Reshaping a minibinder for a DUF3224 family protein

The target is a DUF3224 family protein from Nitrososphaerota.

Target sequence: MLGEQIEDLKGKIIGQRVVDIEPPTIETSVSSKGSIRGIEVTEMLTFVGTPTTSEGVLHGKGGGIIMAGGSEVATFTGEGIGRFGSAGSSSWRGSVFFNTSSKGKLSFLNNLIGSFEGEFDSEGNFTHRSWEWK

Starting binder sequence: GDDESVYVTYTKKKSENHKVSILAHIYKENGKWYLFMIIAEKLNGEVSLAKQLIEVKSIEEAFDVIKSQ

Backbone model:
């Protein structure tokens, strides 16, 4: 059962590199900012995308760091499926797992599980939303 | 309509120390055909990445371009 929204972020690809060529496997890093339940945050994401047995479909796995004011930090991991659209755009869906040792405004993220939707446009702009899986 | 997409994964060994892998999307948009390619190349142990978007006349032309990489 999906509950309340967790994340509403916008970002941009800041780097891509080839990790393997057979199959072509690409690591992507994304810098984002926005809101987590009303708290302003920045986020750094790195994930590896690998072709699946279905053409046009990628498997992605990665994680990163979430930062907020007052030295608040959380981490996350995630895994999902991406589908190509036109001009190299892509749509992503999957699951995200949050952890933090914070006792402040990000403390509710500790051991929280969510589902996400992400979109890359043709210019490398990223939008990302997630919802709690209750 | 929504079925006007063809996806191709293509790998080619150009020489003993030179391989190219291509993730390609052939699609129709606004009455025109397009080929988008992500080209991963390994030459003498060094890897590189390129992206190309080109208009093509047909799916057949798109495959010819992919194979020519």
């Amino acid at each position: 059962m999906l509950g309340e929204q967790i994340e509403d972020l916008k970002g941009k690809i800041i780097g891509q590199r080839v990790v393997d060529i057979e199959p072509p496997t690409i690591e992507t890093s994304v810098s984002s900012k926005g809101s987590i339940r009303g708290i302003e945050v920045t986020e750094m994401l790195t994930f590896v995308g690998t072709p699946t047995t279905s053409e046009g479909v990628l498997h992605g796995k990665g994680g990163g760091i979430i930062m907020a004011g007052g030295s608040e930090v959380a981490t996350f991991t995630g895994e999902g499926i991406g589908r190509f659209g036109s001009a190299g755009s892509s749509s992503w869906r999957g699951s995200v797992f949050f952890n933090t040792s914070s006792k402040g405004k990000l403390s509710f993220l500790n051991n929280l599980i969510g589902s996400f939707e992400g979109e890359f446009d043709s210019e490398g702009n990223f939008t990302h939303r997630s919802w709690e899986w209750k | 309509g929504d079925d006007e997409s063809v996806y191709v994964t293509y790998t080619k060994k150009k020489s003993e120390n030179h391989k190219v892998s291509i993730l390609a999307h052939i699609y129709k948009e606004n009455g025109k055909w397009y080929l988008f390619m992500i080209i991963a190349e390994k030459l003498n142990g060094e890897v590189s990445l390129a992206k190309q978007l080109i208009e093509v006349k047909s799916i057949e032309e798109a495959f010819d371009v992919i194979k020519s990489q």

Every structure here is predicted, and every change in binding is a computational model's judgment of those structures, not a measurement.

Q: The first mutant combines Y7L and Y27R. On binder strand 1, Tyr7 touches the target's Glu55, Gly56 and Phe84 and hydrogen-bonds to the Phe84 backbone. On strand 2, Tyr27 lies against target Ser86 and hydrogen-bonds to the Ala87 backbone. What happens?

A: The mutant is expected to be a much weaker binder, so the start remains the running best. Leu7 keeps target Gly56 and Phe84, and Arg27 meets Gly85 and Ser86, but both hydrogen bonds disappear. A looser hold on that target loop may contribute, though the substitutions cannot be judged separately.

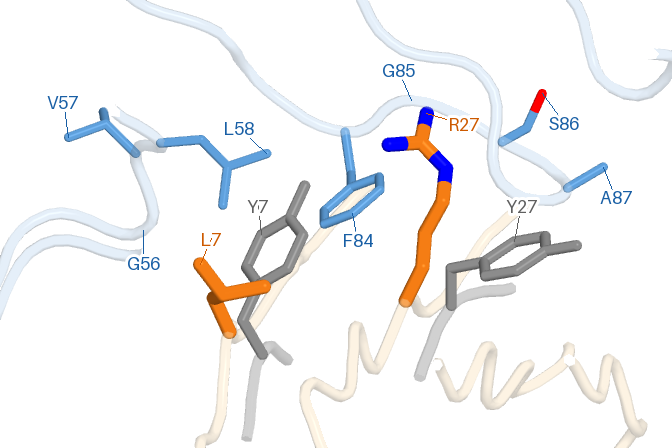
Y7L and Y27R near target Gly56 and Phe84 to Ala87, with old side chains gray, new ones orange and target residues blue. Here and below, any dashes link polar atoms that lie close in one sampled model; the text goes by what most predictions agree on, which may be fewer bonds.

Q: Binder Val47, on strand 4, touches target Val18, while Glu61, in the binder's helix, has no lasting target contact. What do V47Y and E61D do together?

A: They give what is expected to be a stronger binder, and both are carried forward in the new running best. Tyr47 extends across target Val18, Val19 and Asp20, although binder Thr11 loses target Glu22. Asp61 stays out of contact, so the ring's wider coverage is the likelier cause, but it is not tested alone.

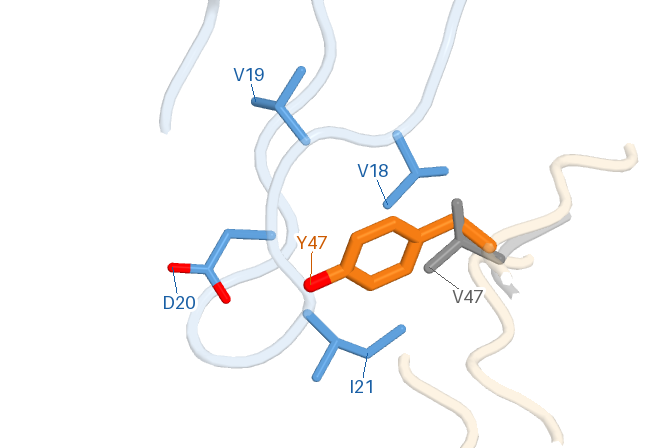
V47Y beside target Val18, Val19, Asp20 and Ile21.

Q: Lys51, on binder strand 4, hydrogen-bonds to target Gln16. How does K51A compare with the running best?

A: A weaker binder is expected, and Lys51 stays. Ala51 makes no steady contact with the target. A methyl group has neither lysine's reach nor its hydrogen-bond donor, which probably explains the loss.

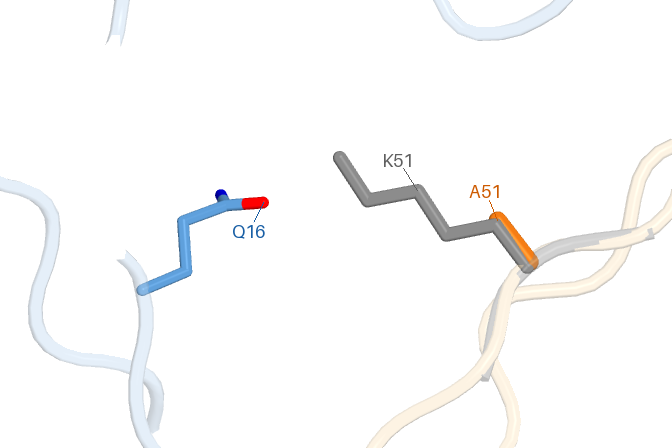
K51A with target Gln16.

Q: Binder Tyr27 touches target Ser86 and bonds to the Ala87 backbone, and binder Tyr47 covers target Val18 to Asp20. What follows from Y27L with Y47D?

A: This mutant is expected to be a far weaker binder and is dropped. Leu27 touches target Ser86 and Ala87 without the hydrogen bond, and Asp47 reaches only Val18. Either loss could matter, and the new carboxylate may also be repelled by target Asp20.

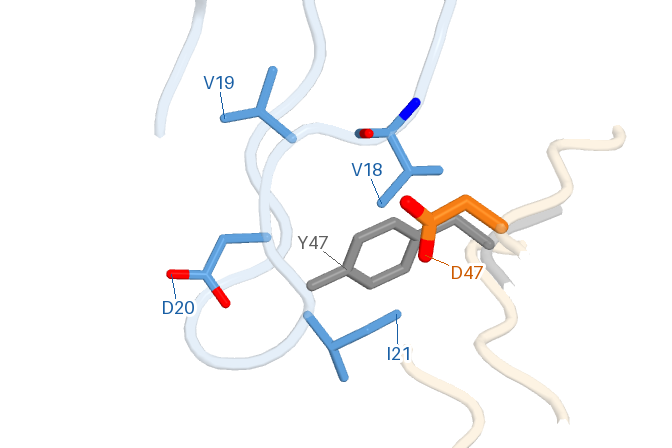
Y47D beside target Val18, Val19, Asp20 and Ile21.

Q: Leu49, on binder strand 4, rests against target Gln16, Val18 and Ile26. What is the effect of L49F?

A: The result is expected to be a weaker binder, so leucine is retained. Phe49 keeps target Gln16 and Val18 and adds Arg17, but loses Ile26. The flat ring seems to fit this hydrophobic patch less well than a branched aliphatic chain.

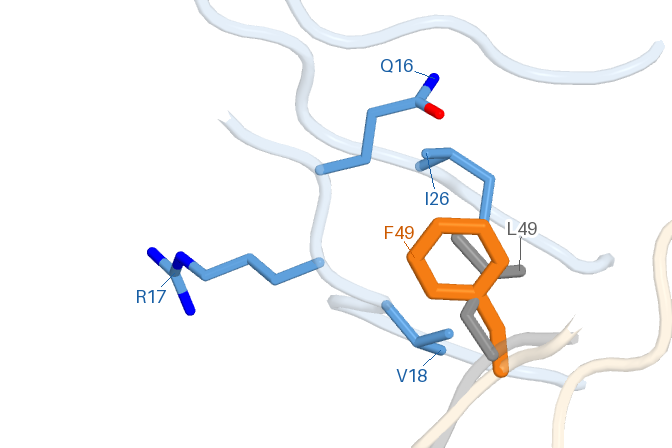
L49F among target Gln16, Arg17, Val18 and Ile26.

Q: L49N puts an amide in place of the same leucine, next to target Gln16, Val18 and Ile26. How does it fare?

A: It is expected to be a much weaker binder and is not kept. Asn49 touches only target Val18, and a new contact between binder Ile38 and target Ile26 does not compensate. Asparagine is close to leucine in size, so the site probably needs nonpolar surface as well as a suitable shape.

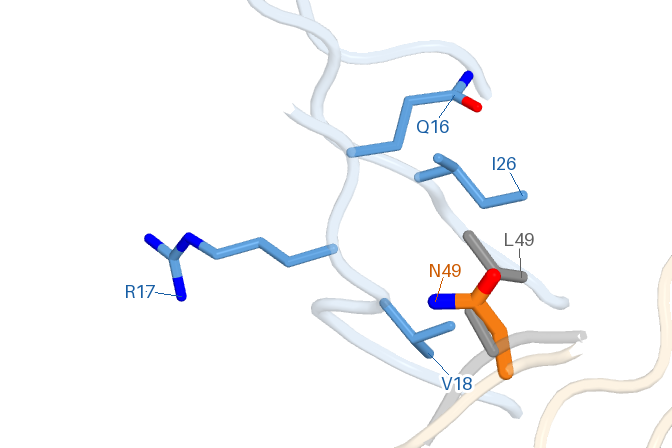
L49N among target Gln16, Arg17, Val18 and Ile26.

Q: Binder Leu23, on strand 2, meets target Pro24 and Pro51. Binder Phe36, on strand 3, lies over target Ala87 and Gly88. What comes of L23I plus F36Q?

A: A far weaker binder is expected, and neither substitution is adopted. Ile23 keeps both prolines and adds target Phe84, while Gln36 touches Gly88 and hydrogen-bonds to its backbone. Target Ala87 loses contact with binder positions 36 and 53. Isoleucine's branching near the backbone or reduced cover of the target loop could be responsible.

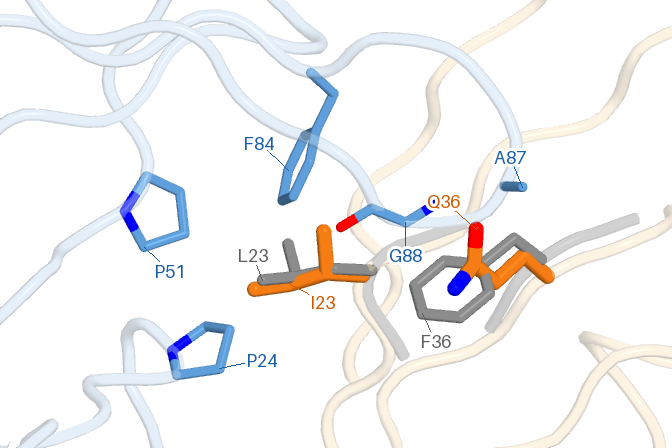
L23I and F36Q with target Pro24, Pro51, Phe84, Ala87 and Gly88.

Q: Asn17 sits in a binder loop and makes no persistent contact with the target. What does N17G do?

A: Predicted binding is about the same, and the running best stands. Gly17 is also out of contact, so removing the side chain presumably takes nothing from the interface.

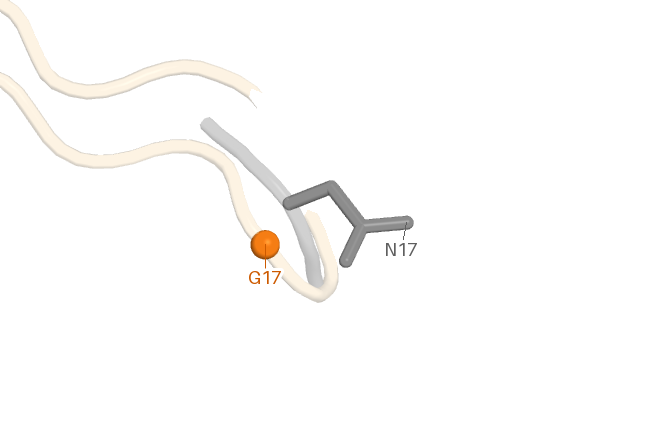
N17G, with no target residue near enough to be drawn.

Q: Binder Phe36 covers the target's Ala87 and Gly88. What happens with F36M?

A: The mutant is expected to bind about equally well, and Phe36 stays. Met36 reaches the same residues, suggesting that a flexible nonpolar chain can cover this loop as well as a ring does.

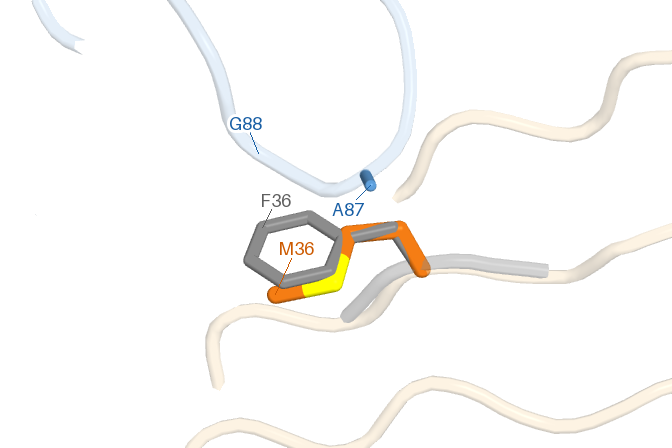
F36M next to target Ala87 and Gly88.

Q: Ser48, on binder strand 4, only grazes target Val18. How does S48M compare?

A: No real change in binding is expected, and it is not carried forward. Met48 is just as marginal to target Val18. Side chains alternate sides along a strand, so this one probably points away from the surface that binder Tyr47 and Leu49 engage.

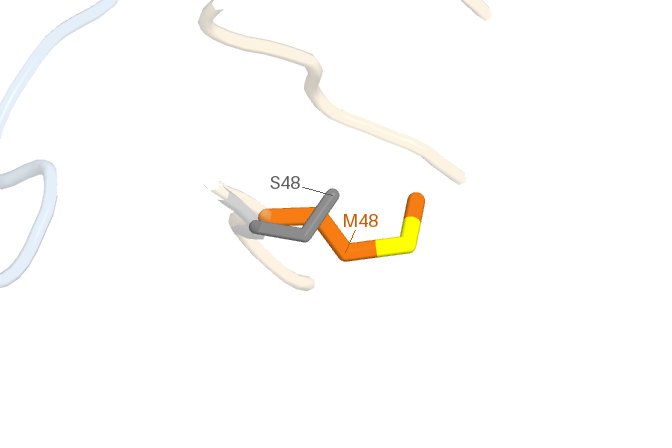
S48M, with no target residue close enough to appear.

Q: Glu41, on binder strand 3, makes only glancing contact with target Ile21. What is the effect of E41M?

A: Expected binding holds level, leaving the running best in place. Met41 scarcely reaches target Ile21 either, so its added hydrophobic surface apparently goes unused.

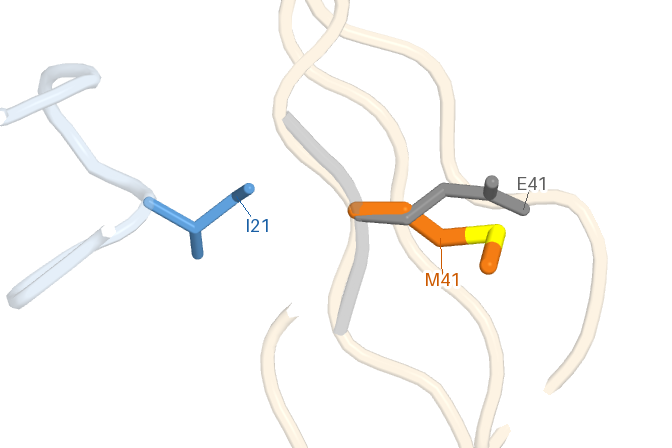
E41M near target Ile21.

Q: Binder Glu41 skims target Ile21, and binder Leu49 sits against target Gln16, Val18 and Ile26. What do E41K and L49K produce?

A: This pair is expected to make a much weaker binder and is discarded. Lys41 remains peripheral, while Lys49 keeps target Gln16 and Val18 but loses Ile26. A charge on the hydrophobic patch is the likelier cause, in line with the other substitutions at 49, though E41K may contribute.

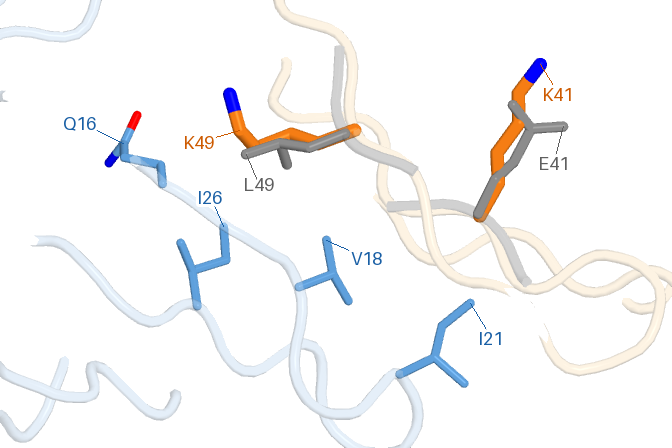
L49K and E41K with target Gln16, Val18, Ile21 and Ile26.

Q: In the running best, Tyr7 touches target Glu55 and Gly56 and hydrogen-bonds to the Phe84 backbone. What does Y7D do?

A: The mutant is expected to be a stronger binder and becomes the running best. Asp7 touches only target Gly56, so its own contacts do not explain the gain. Elsewhere, binder Glu29 forms a hydrogen bond to target Ser86, binder Thr11 regains target Glu22, and binder His25 moves from target Gly85 to Phe84, while binder Phe36 loses target Ala87. The binder may settle differently without the bulky ring.

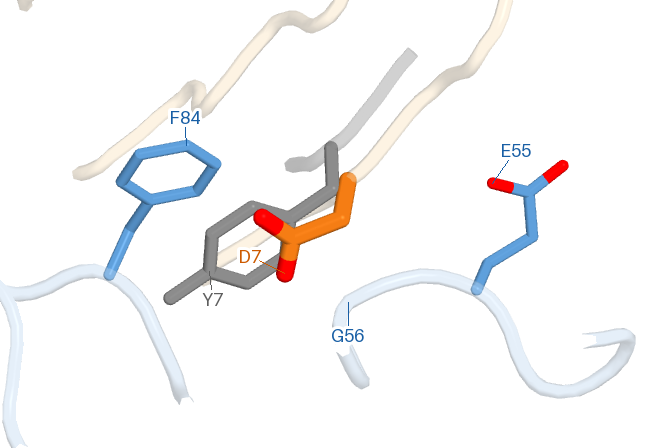
Y7D near target Glu55, Gly56 and Phe84.

Q: Binder Tyr27 still rests on target Ser86 and hydrogen-bonds to the Ala87 backbone. How does Y27F fare?

A: Here a weaker binder is expected, and tyrosine is kept. Phe27 touches target Ser86 and Ala87 but makes no hydrogen bond, and the bond from binder Glu29 to target Ser86 also goes. Since only the hydroxyl is removed, its link to the loop backbone probably matters, as it may in the earlier mutants containing Y27R and Y27L.

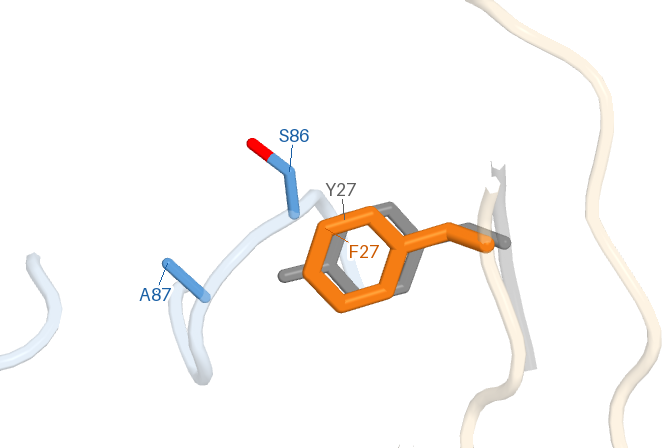
Y27F beside target Ser86 and Ala87.

Q: Val8, on binder strand 1, brushes target Glu55, and binder Phe36 now touches only target Gly88. What follows from V8E with F36H?

A: Binding is expected to be much the same, and neither is carried forward. Glu8 brings a negative charge close to that of target Glu55, His36 touches Ala87 and Gly88, and binder Glu29 loses its bond to target Ser86. The effects may each be small, or they may cancel.

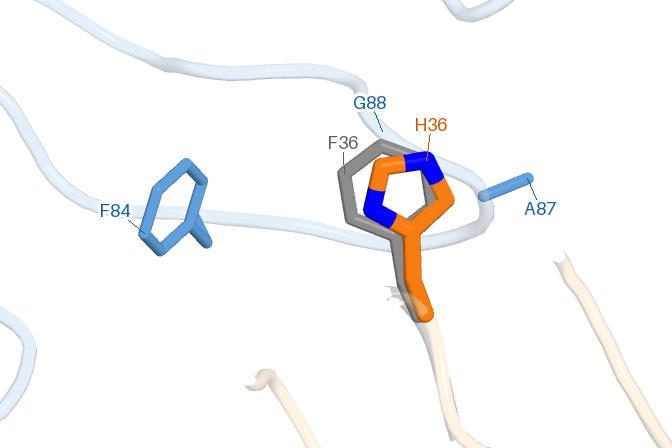
F36H with target Phe84, Ala87 and Gly88.

Q: His25, on binder strand 2, lies against target Phe84, while binder Tyr47 spans target Val18, Val19 and Asp20. What happens with H25F and Y47I?

A: The combination is expected to be a far weaker binder and is set aside. Phe25 touches target Phe84 and Gly85, but Ile47 reaches only Val18. Binder Thr9 also loses a backbone hydrogen bond to target Glu55, and binder Glu29 its bond to target Ser86. Reduced coverage at 47 fits the results with valine and aspartate there, although H25F could share the cost.

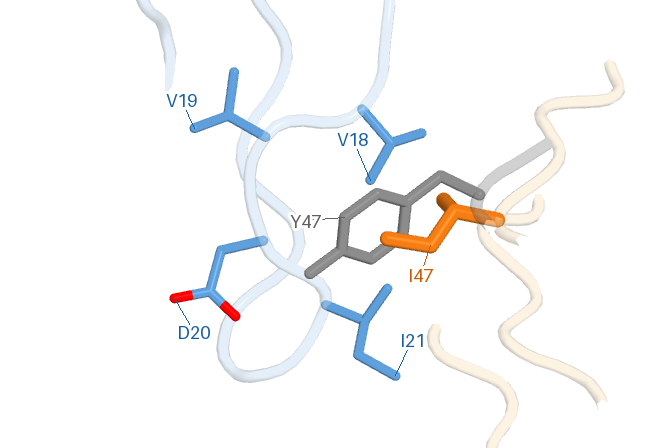
Y47I beside target Val18, Val19, Asp20 and Ile21.

Q: F36Y adds a hydroxyl to the binder ring that touches target Gly88. What is the outcome?

A: The mutant is expected to be a comparable binder, so Phe36 remains. Tyr36 contacts target Ala87 as well as Gly88. Together with the methionine and histidine results, this suggests that various large side chains can serve here.

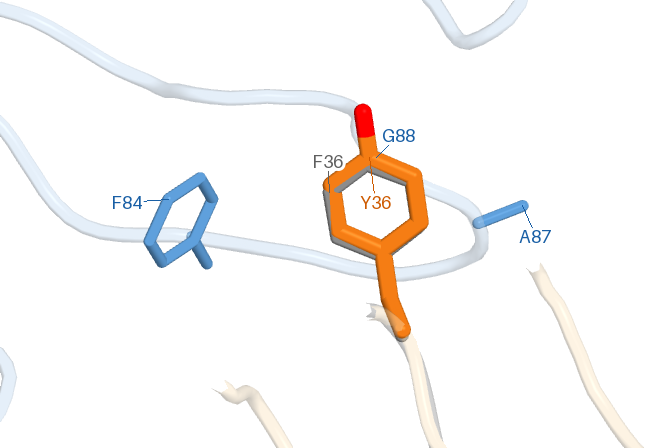
F36Y with target Phe84, Ala87 and Gly88.

Q: Lys19, on binder strand 2, lies against target Glu22 and forms a salt bridge with it. How does K19H compare?

A: Little difference in binding is expected, and lysine stays. His19 touches target Ile21 instead, and both the salt bridge and binder Glu29's bond to target Ser86 are lost. The new contact may compensate, or these polar links may be worth little in competition with water.

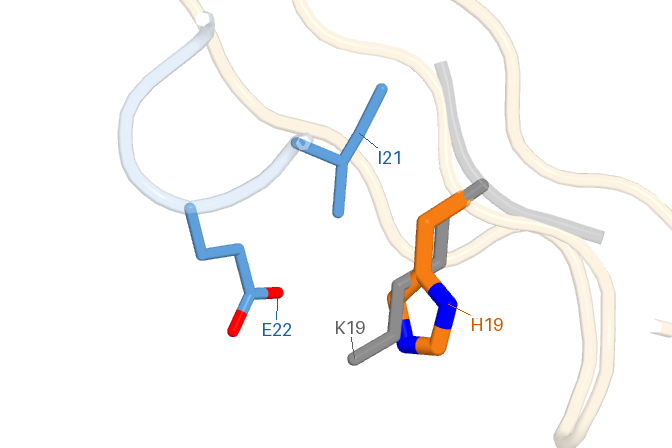
K19H next to target Ile21 and Glu22.

The best design overall carries Y7D, V47Y and E61D. It is expected to be a much stronger binder than the start, and its interface is predicted with confidence.

Final binder sequence: GDDESVDVTYTKKKSENHKVSILAHIYKENGKWYLFMIIAEKLNGEYSLAKQLIEVKSIEDAFDVIKSQ

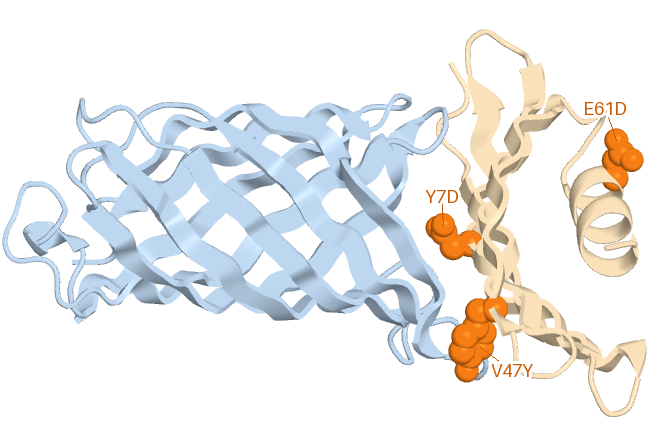
The final complex, with the target pale blue, the binder pale orange and the side chains changed by Y7D, V47Y and E61D as orange spheres.

The predictions favor a binder sheet that covers the target's hydrophobic patch at Val18 and Ile26 while holding its Ser86 to Gly88 segment. On binder strand 4, they favor a broad tyrosine at 47, leucine at 49, and a lysine at 51 that can hydrogen-bond to target Gln16. Binder position 27 does best with tyrosine, whose hydroxyl appears to anchor the target's Ala87 backbone, and position 7 does better with a small aspartate than with tyrosine. Binder Leu23 against the target prolines is worth keeping, though it is never varied alone, and position 36 accepts phenylalanine, methionine or tyrosine.

The predictions disfavor aromatic, polar or charged replacements for binder Leu49, trimming Lys51, and removing the Tyr27 hydroxyl. Smaller side chains at 47 and the pairing of L23I with F36Q also look costly, on the evidence of double mutants. The single substitutions tried at binder positions 17, 19, 41 and 48 leave predicted binding about where it is.